# Editing a nanobody against glycine cleavage system H protein

The surface this nanobody covered on glycine cleavage system H protein, from Oligoflexia, was built around a beta strand and the loop leading into it. Neighbouring strands and a stretch of helix lay alongside, and the patch mixed acidic side chains with hydrophobic ones.

Target sequence: MPTSLPNELKYTKEHEWIRIEGDKASIGVTGFALEQLGDVVYIELPAIGSSLVAHKAFGTIESTKAVSELFSPATGKVVEINNAIVDAPESLVADAYHKGWLVKVEIAKQPEELMTADEYEKYISGAQ

Starting nanobody: EVQLLESGGGEVQPGGSLRLSCAASGFTISDDAVSWYRQAPGKQREWVSTILRSGRTYYAESVKGRFTISRDNAKNTLYLQMSSLRAEDTAVYYCAKSDNPLVFYKNDENIDYWGQGTLVTVKP

Structure prediction before any mutation:
Amino acid sequence: MPTSLPNELKYTKEHEWIRIEGDKASIGVTGFALEQLGDVVYIELPAIGSSLVAHKAFGTIESTKAVSELFSPATGKVVEINNAIVDAPESLVADAYHKGWLVKVEIAKQPEELMTADEYEKYISGAQ
Amino acid sequence: EVQLLESGGGEVQPGGSLRLSCAASGFTISDDAVSWYRQAPGKQREWVSTILRSGRTYYAESVKGRFTISRDNAKNTLYLQMSSLRAEDTAVYYCAKSDNPLVFYKNDENIDYWGQGTLVTVKP
């Protein structure tokens, strides 16, 4: 259901979300991105211990018809990977914003250029 | 308006090389995923190669190791360096982009802009 964006999340123009809890964060893809991709069949994520750089690619998500790069909302170090989603990528669409997190990171600095849910909703509506 | 203009096609012997160019206007080439497709006589258009916004490149299996996609951001131009050419590479080559710059598509159903094409003929 793309009509309800969690208000506690922040969003990027690359269609990722971030949940910030102190110096830790979870990162995933939005329901809008999943609608654009269709049936997800493969996800490639970096190894635990990898460094992410804000606005740089850190992985890929592939569907039956398309491939998208995953761009990090934040600069930090990967401390956890969601293997359940990697092992069953088709399950991502069922709960993109909670169980659908992809990586957890220890944030090196506060992220910039993030959108609120309202700003992101306007962004994707204008792109239509 | 978005425009794509291919050039550099011609006749070549098997094993030869050609470099195709695609001059882009109406958008900044480094802001989008941009691709090469080809269409052989009597066949469907097929994907050849893509360069993503990040600069990461992807190739169809039939051309991997022989073709190199690149871009020159100062000239707003996409390139396809073709080497070790074979008769089955004979086709009209097109550069292409979608309105969605973050995603490349493995088929031509979601491509919004095409060039006019440039013919590559590899002699038998």

All structures and binding effects described here came from computational prediction, and none was measured. Residues are numbered sequentially along each chain, not by an antibody numbering scheme.

The starting nanobody used two of its binding loops. In CDR2, its R53 and R56 formed salt bridges with target E14 and E44, respectively, while its L52, S54 and R56 all touched target E69. In CDR3, its V103, Y105 and K106 lay along target V67, A66 and K65. A script chose the edits, and each mutant was built from, and compared with, the best design so far.

## 1. P101R

The first edit replaced P101, a CDR3 proline with no lasting contact with the target, with arginine. The mutant scored about level with the starting design and was not kept. Arginine found no steady partner either, which probably explains why so large a change in flexibility and charge mattered so little.

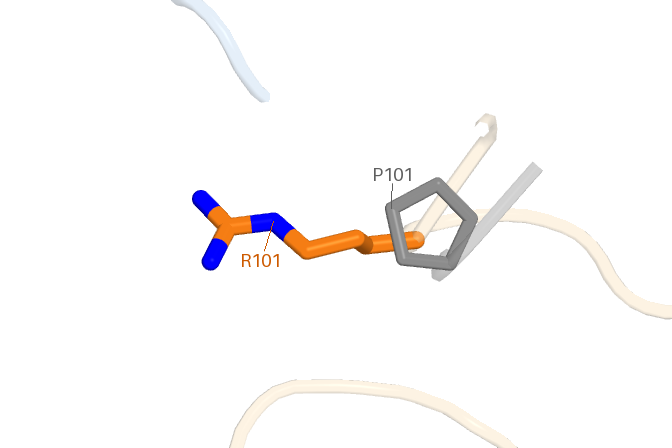
P101R is shown with the old side chain in gray and the new one in orange; target residues, blue in the close-ups, were too distant to be drawn here. Throughout, dashed lines are the polar contacts of just the one model drawn; the discussion ignores those that don't recur across predictions.

## 2. R53Y

Tyrosine took the place of R53, the CDR2 arginine paired with target E14. This was predicted to weaken binding, so the arginine stayed. The mutant could not be placed reliably on the target, leaving its contacts unknown. A neutral ring cannot form a salt bridge, and losing a positive charge beside acidic target residues was a plausible cost.

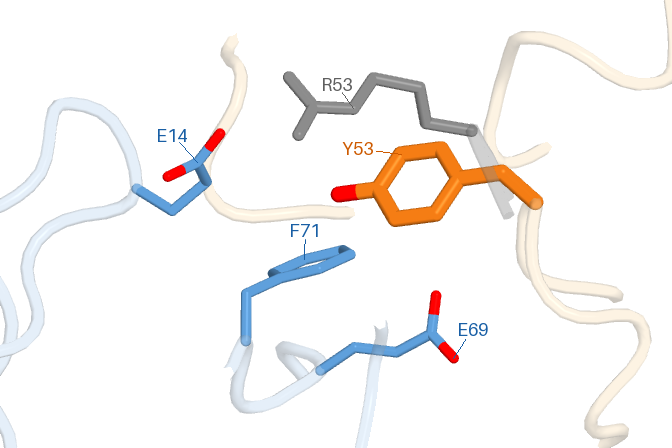
R53Y is shown with target E14, E69 and F71.

## 3. R56Y

The same substitution was made at binder R56, which formed a salt bridge with target E44 and rested against target E69. R56Y came out behind in the prediction and was dropped. No dependable model of the complex emerged, but a position between two glutamates would be expected to suit a flexible, positive side chain better than an aromatic one.

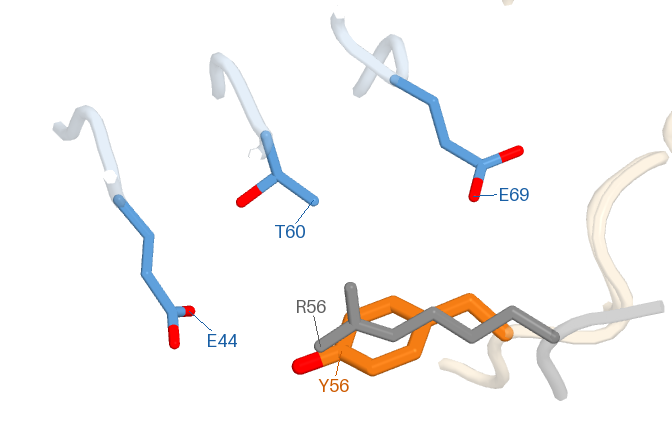
R56Y appears beside target E44, T60 and E69.

## 4. V103M

In CDR3, V103 leaned on target V67, and this edit lengthened it to methionine. The mutant was predicted to bind better and became the best design so far.

M103 reached target Q36 and L37 in the helix, as well as S68 in the strand. Next door, binder L102 gained a contact with target F71. The longer nonpolar side chain probably filled space between helix and strand that valine had left open.

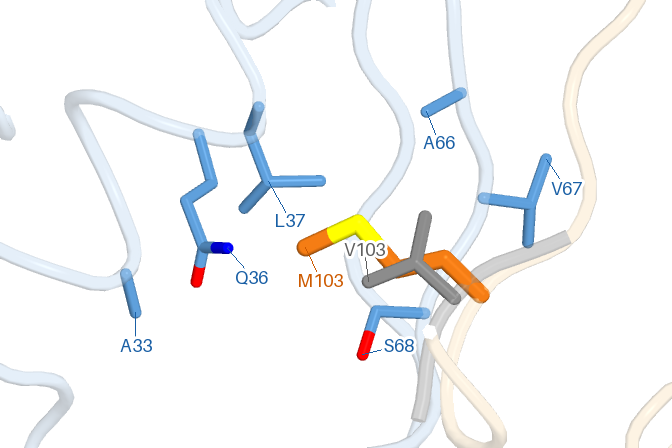
V103M is shown among target A33, Q36, L37, A66, V67 and S68.

## 5. N100D

Binder N100, in CDR3, only grazed target Q36. Changing it to aspartate preserved its shape while adding a negative charge. The mutant scored below the V103M design and was set aside. D100 held no steady contact with the target. So faint a lost contact explained little, though an extra negative charge may have been unwelcome near this acidic surface.

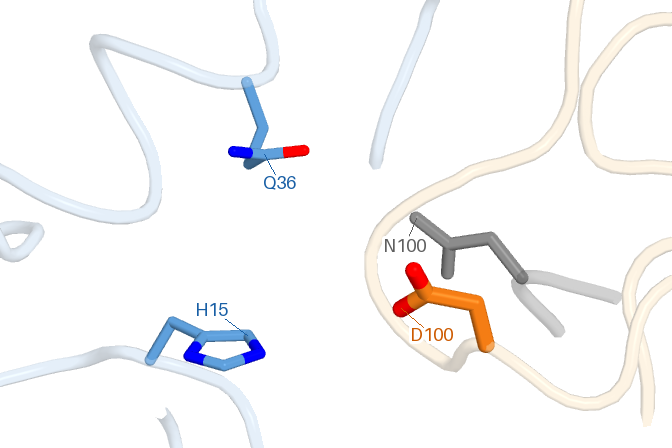
N100D is shown with target H15 and Q36.

## 6. M103E

Glutamate replaced binder M103, which lay against target Q36, L37 and S68. The edit was predicted to impair binding severely, and methionine was retained. The prediction did not settle on a trustworthy arrangement of the two proteins. Glutamate has nearly methionine's reach, so the likely problem was the cost of drawing a charged group out of water into a partly hydrophobic site.

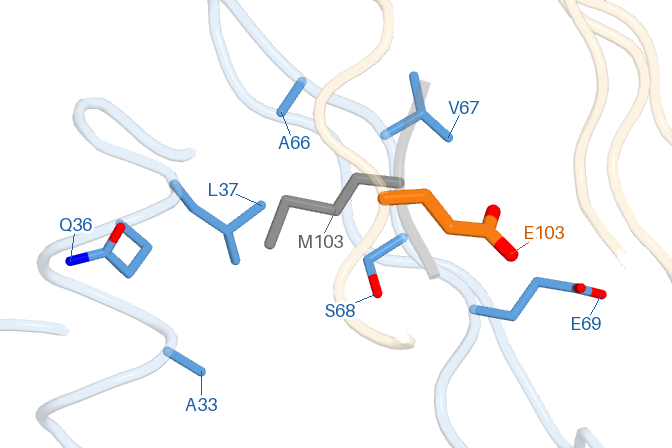
M103E is shown with nearby target residues, including Q36, L37 and S68.

## 7. L52F and S54R

Two CDR2 edits came together, L52F and S54R. Binder L52 had rested on target E69, while binder S54 had hydrogen-bonded to that glutamate, partly through backbone atoms. The pair came out far behind in the prediction, and neither edit was kept.

The new contacts could not be modelled with confidence. Both edits added bulk around target E69, and one removed serine's hydroxyl, so crowding or lost hydrogen bonding could have been responsible. Their separate effects remained unknown.

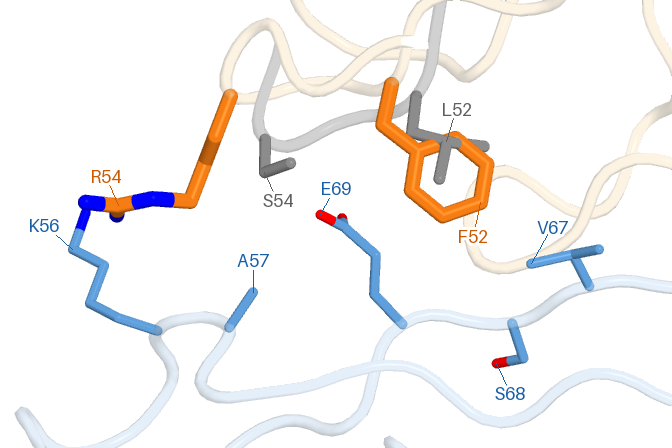
L52F and S54R appear with target K56, A57, V67, S68 and E69.

## 8. M103H

This mutant put histidine at binder position 103, where methionine touched target Q36, L37 and S68. It was predicted to bind much worse and was discarded. There was no reliable complex to inspect, but a rigid, polar ring probably made a poor substitute for a pliable, oily chain. That reading also fitted the result with glutamate.

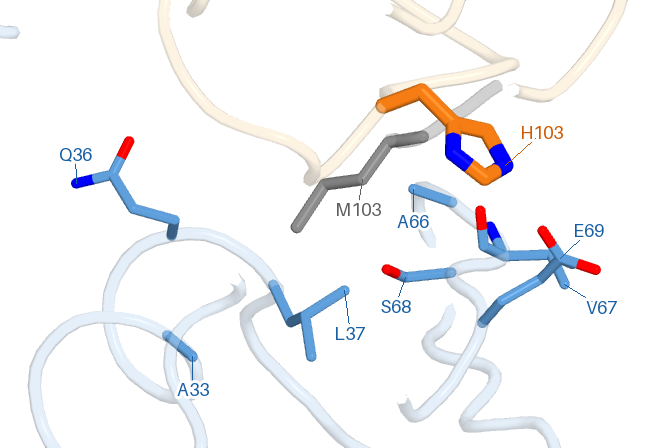
M103H is shown against target residues including A33, Q36, L37 and S68.

## 9. R53H

Binder R53 was changed to histidine. In the V103M design, this arginine lay against target F71, without the salt bridge seen at the start. The mutant scored below that design, so R53 remained.

H53 touched target A57 and E69 and hydrogen-bonded to the latter, but it no longer met F71. The new contacts apparently did not make up for the old. As with tyrosine, a ring seemed a poor exchange for arginine's reach and positive charge.

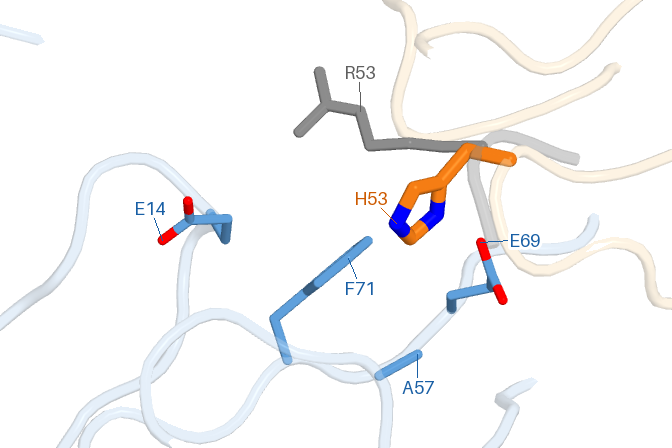
R53H is shown with target E14, A57, E69 and F71.

## 10. M103I

Isoleucine was next to replace binder M103 against target Q36, L37 and S68. Predicted binding was essentially unchanged, and the best design so far kept its methionine.

I103 still met target Q36 and L37, though not S68. Taken with valine, glutamate and histidine, this suggested that the site favored a nonpolar side chain large enough to reach the helix, with no special need for sulfur.

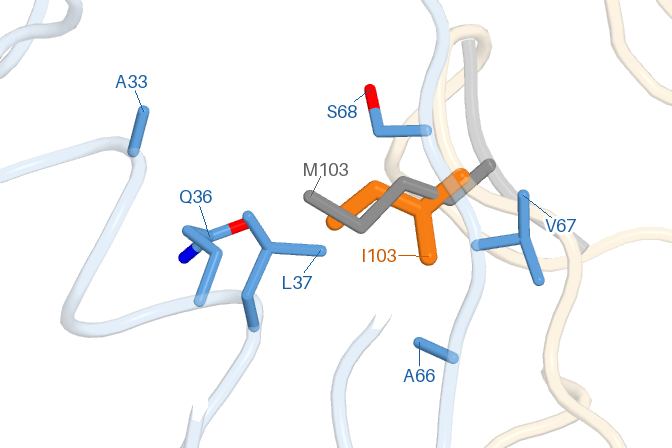
M103I appears among target A33, Q36, L37, A66, V67 and S68.

## 11. M103Y and F104R

M103Y and F104R altered adjacent CDR3 residues. Binder M103 had contacted target Q36, L37 and S68, while binder F104 had lain against target V67 and shared a backbone hydrogen bond with it. Together, the edits were predicted to weaken binding greatly, and both were dropped.

The mutant's position on the target was too uncertain to show contacts. Tyrosine may have been too bulky, or arginine may have covered the target valine less well than phenylalanine did, but this mutant could not distinguish the two.

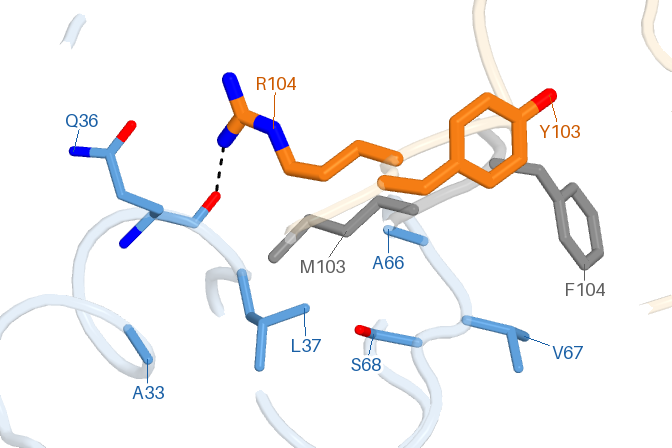
M103Y and F104R are shown with target residues including Q36, L37, V67 and S68.

## 12. L102S

Binder L102, in CDR3, touched target E14 and F71. The edit shrank it to a small, polar serine. This mutant scored far above the V103M design and became the best design so far, carrying both L102S and V103M.

S102 kept the contact with target F71, and its backbone now hydrogen-bonded to the backbone of target E69. Binder R53 also gained a backbone hydrogen bond to E69. Since the new bond at position 102 did not use serine's hydroxyl, the benefit probably came from fit: a smaller side chain may have let both loops settle closer to the target strand.

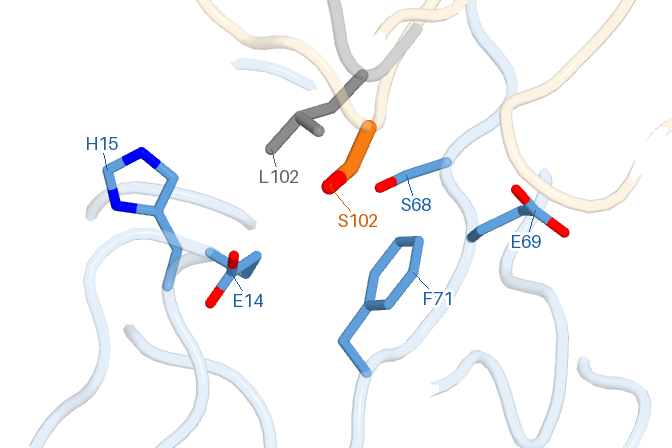
L102S is shown with target E14, H15, S68, E69 and F71.

## 13. K106Q

Further along CDR3, K106 was changed to glutamine. The lysine had lain alongside target K65, and their backbones had shared a hydrogen bond. The mutant came out far behind in the prediction and was not carried forward.

Q106 preserved the backbone bond but lost the packing against target K65. Lysine's longer hydrocarbon stem may have provided useful cover there, although that modest difference did not fully explain the size of the drop.

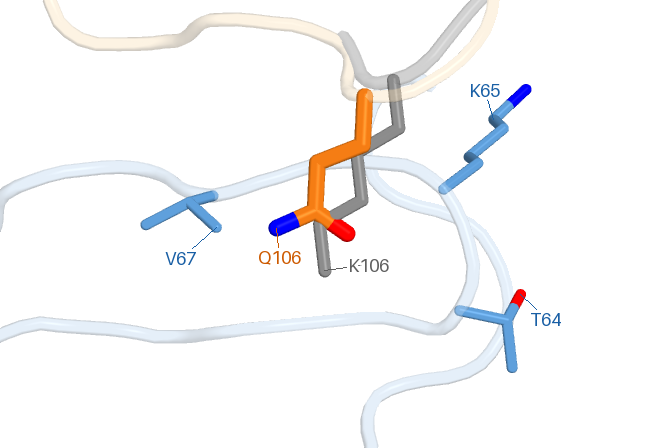
K106Q appears beside target T64, K65 and V67.

## 14. R53H and R56E

R53H and R56E replaced both CDR2 arginines. In the best design so far, binder R53 had a salt bridge with target E14, a backbone hydrogen bond to E69 and a contact with F71. Binder R56 was paired with target E44. The double mutant was predicted to bind worse, and both arginines stayed.

H53 retained the contacts with target E69 and F71, E56 merely brushed target T60, and binder S102 gained a hydrogen bond to target S68. Both salt bridges were gone. Poorer charge matching was the likely cause, in line with the earlier single edits, though each position's share was unclear.

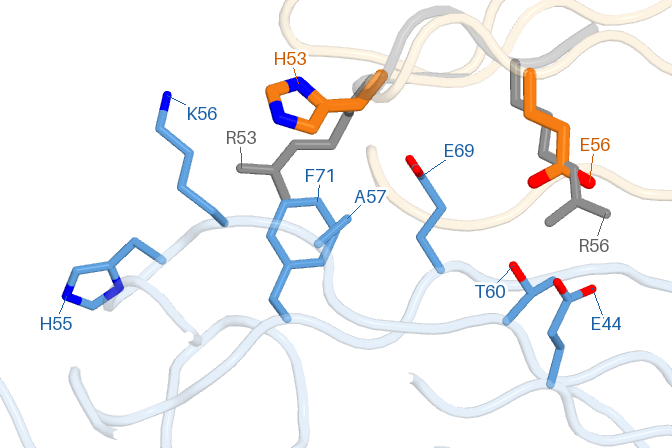
R53H and R56E are shown with target residues including E44, T60, E69 and F71.

## 15. K106Y and I111V

This mutant combined K106Y and I111V in CDR3. Binder K106 had packed against target K65 and bonded to its backbone, whereas binder I111 had no persistent target contact. The pair was predicted to strengthen binding, and both edits joined the best design so far.

Y106 kept the backbone bond and spread across target T64, K65, A66 and V67, while V111 made no steady contact. Broader packing by the ring was the likelier explanation, and it fitted the loss seen with glutamine. Neither edit was tested alone, however, so a contribution from I111V remained possible.

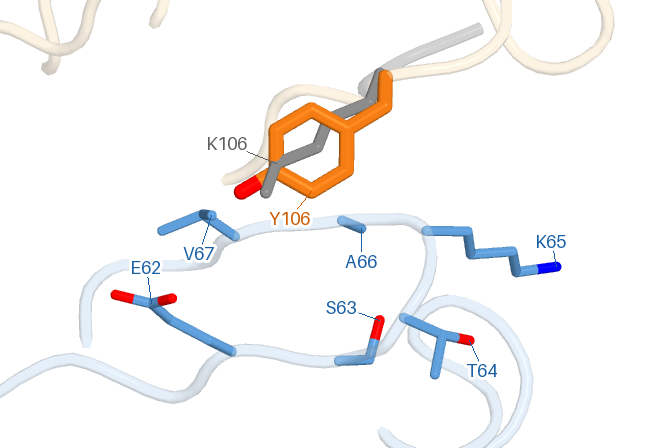
K106Y is shown with target E62, S63, T64, K65, A66 and V67.

## 16. Y105L

Leucine replaced binder Y105, the CDR3 tyrosine resting on target A66. The edit was predicted to impair binding sharply, so tyrosine was retained.

L105 still touched target A66 and also reached K65, so the contacts alone did not account for the result. The flat ring may have covered the surface better, or helped hold CDR3 in shape.

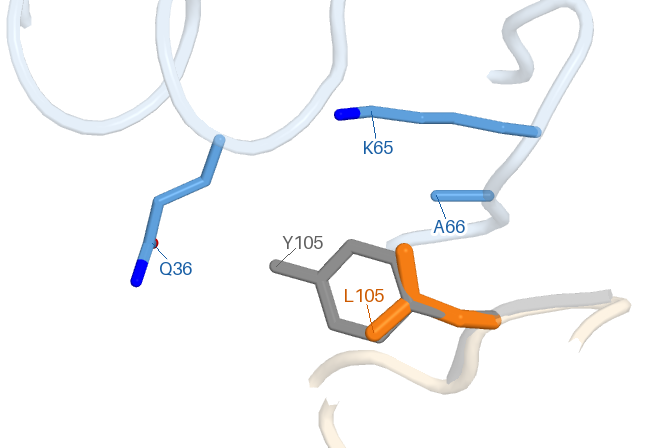
Y105L appears with target Q36, K65 and A66.

## 17. L52H

Binder L52, which sat against target E69 from CDR2, was changed to histidine. The mutant scored below the best design so far and was not kept.

H52 touched target V67, S68 and E69. Elsewhere, binder S102 gained a backbone hydrogen bond to target S68, and binder Y106 a hydrogen bond to target E62, but binder R53 lost its backbone bond to target E69. The ring may have nudged CDR2 out of a favorable position, at a cost the added contacts did not repay.

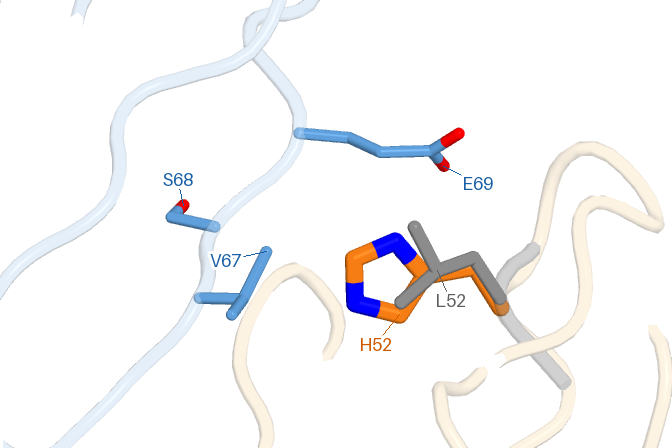
L52H is shown with target V67, S68 and E69.

## What this target wants from a binder

The best design overall was mutant 15, which carried L102S, V103M, K106Y and I111V. It was predicted to bind far better than the starting nanobody, and its interface was modelled with confidence.

Final nanobody: EVQLLESGGGEVQPGGSLRLSCAASGFTISDDAVSWYRQAPGKQREWVSTILRSGRTYYAESVKGRFTISRDNAKNTLYLQMSSLRAEDTAVYYCAKSDNPSMFYYNDENVDYWGQGTLVTVKP

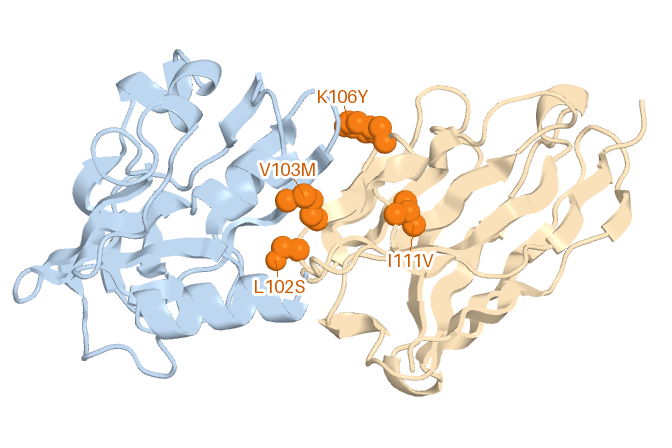
The whole final complex is shown with the target in pale blue, the binder in pale orange and the side chains that differ from the start as orange spheres.

The predictions favored a CDR3 running closely along the target, with binder positions 102, 104 and 106 bonded backbone to backbone with target E69, V67 and K65. Small serine suited position 102 much better than leucine. Position 103 called for a nonpolar side chain, methionine or isoleucine, that reached target Q36 and L37. The binder's aromatic F104, Y105 and Y106 covered the target from T64 to V67, with the clearest single-edit support for tyrosine at 105. Binder N100 added a hydrogen bond to target Q36.

In CDR2, the predictions favored arginines at 53 and 56, facing target E14 and E44, and leucine at 52 with serine at 54 around target E69. Binder Y58 also touched target V67, but was never varied.

The binder changes to avoid, on this evidence, were removing either CDR2 arginine, putting a ring at 52, adding a negative charge at 100, placing a charged or polar side chain at 103, and using leucine at 105 or glutamine at 106. Touching more target residues was not enough by itself: the predictions favored close backbone pairing, well-fitted nonpolar side chains and positive charges opposite the target's glutamates.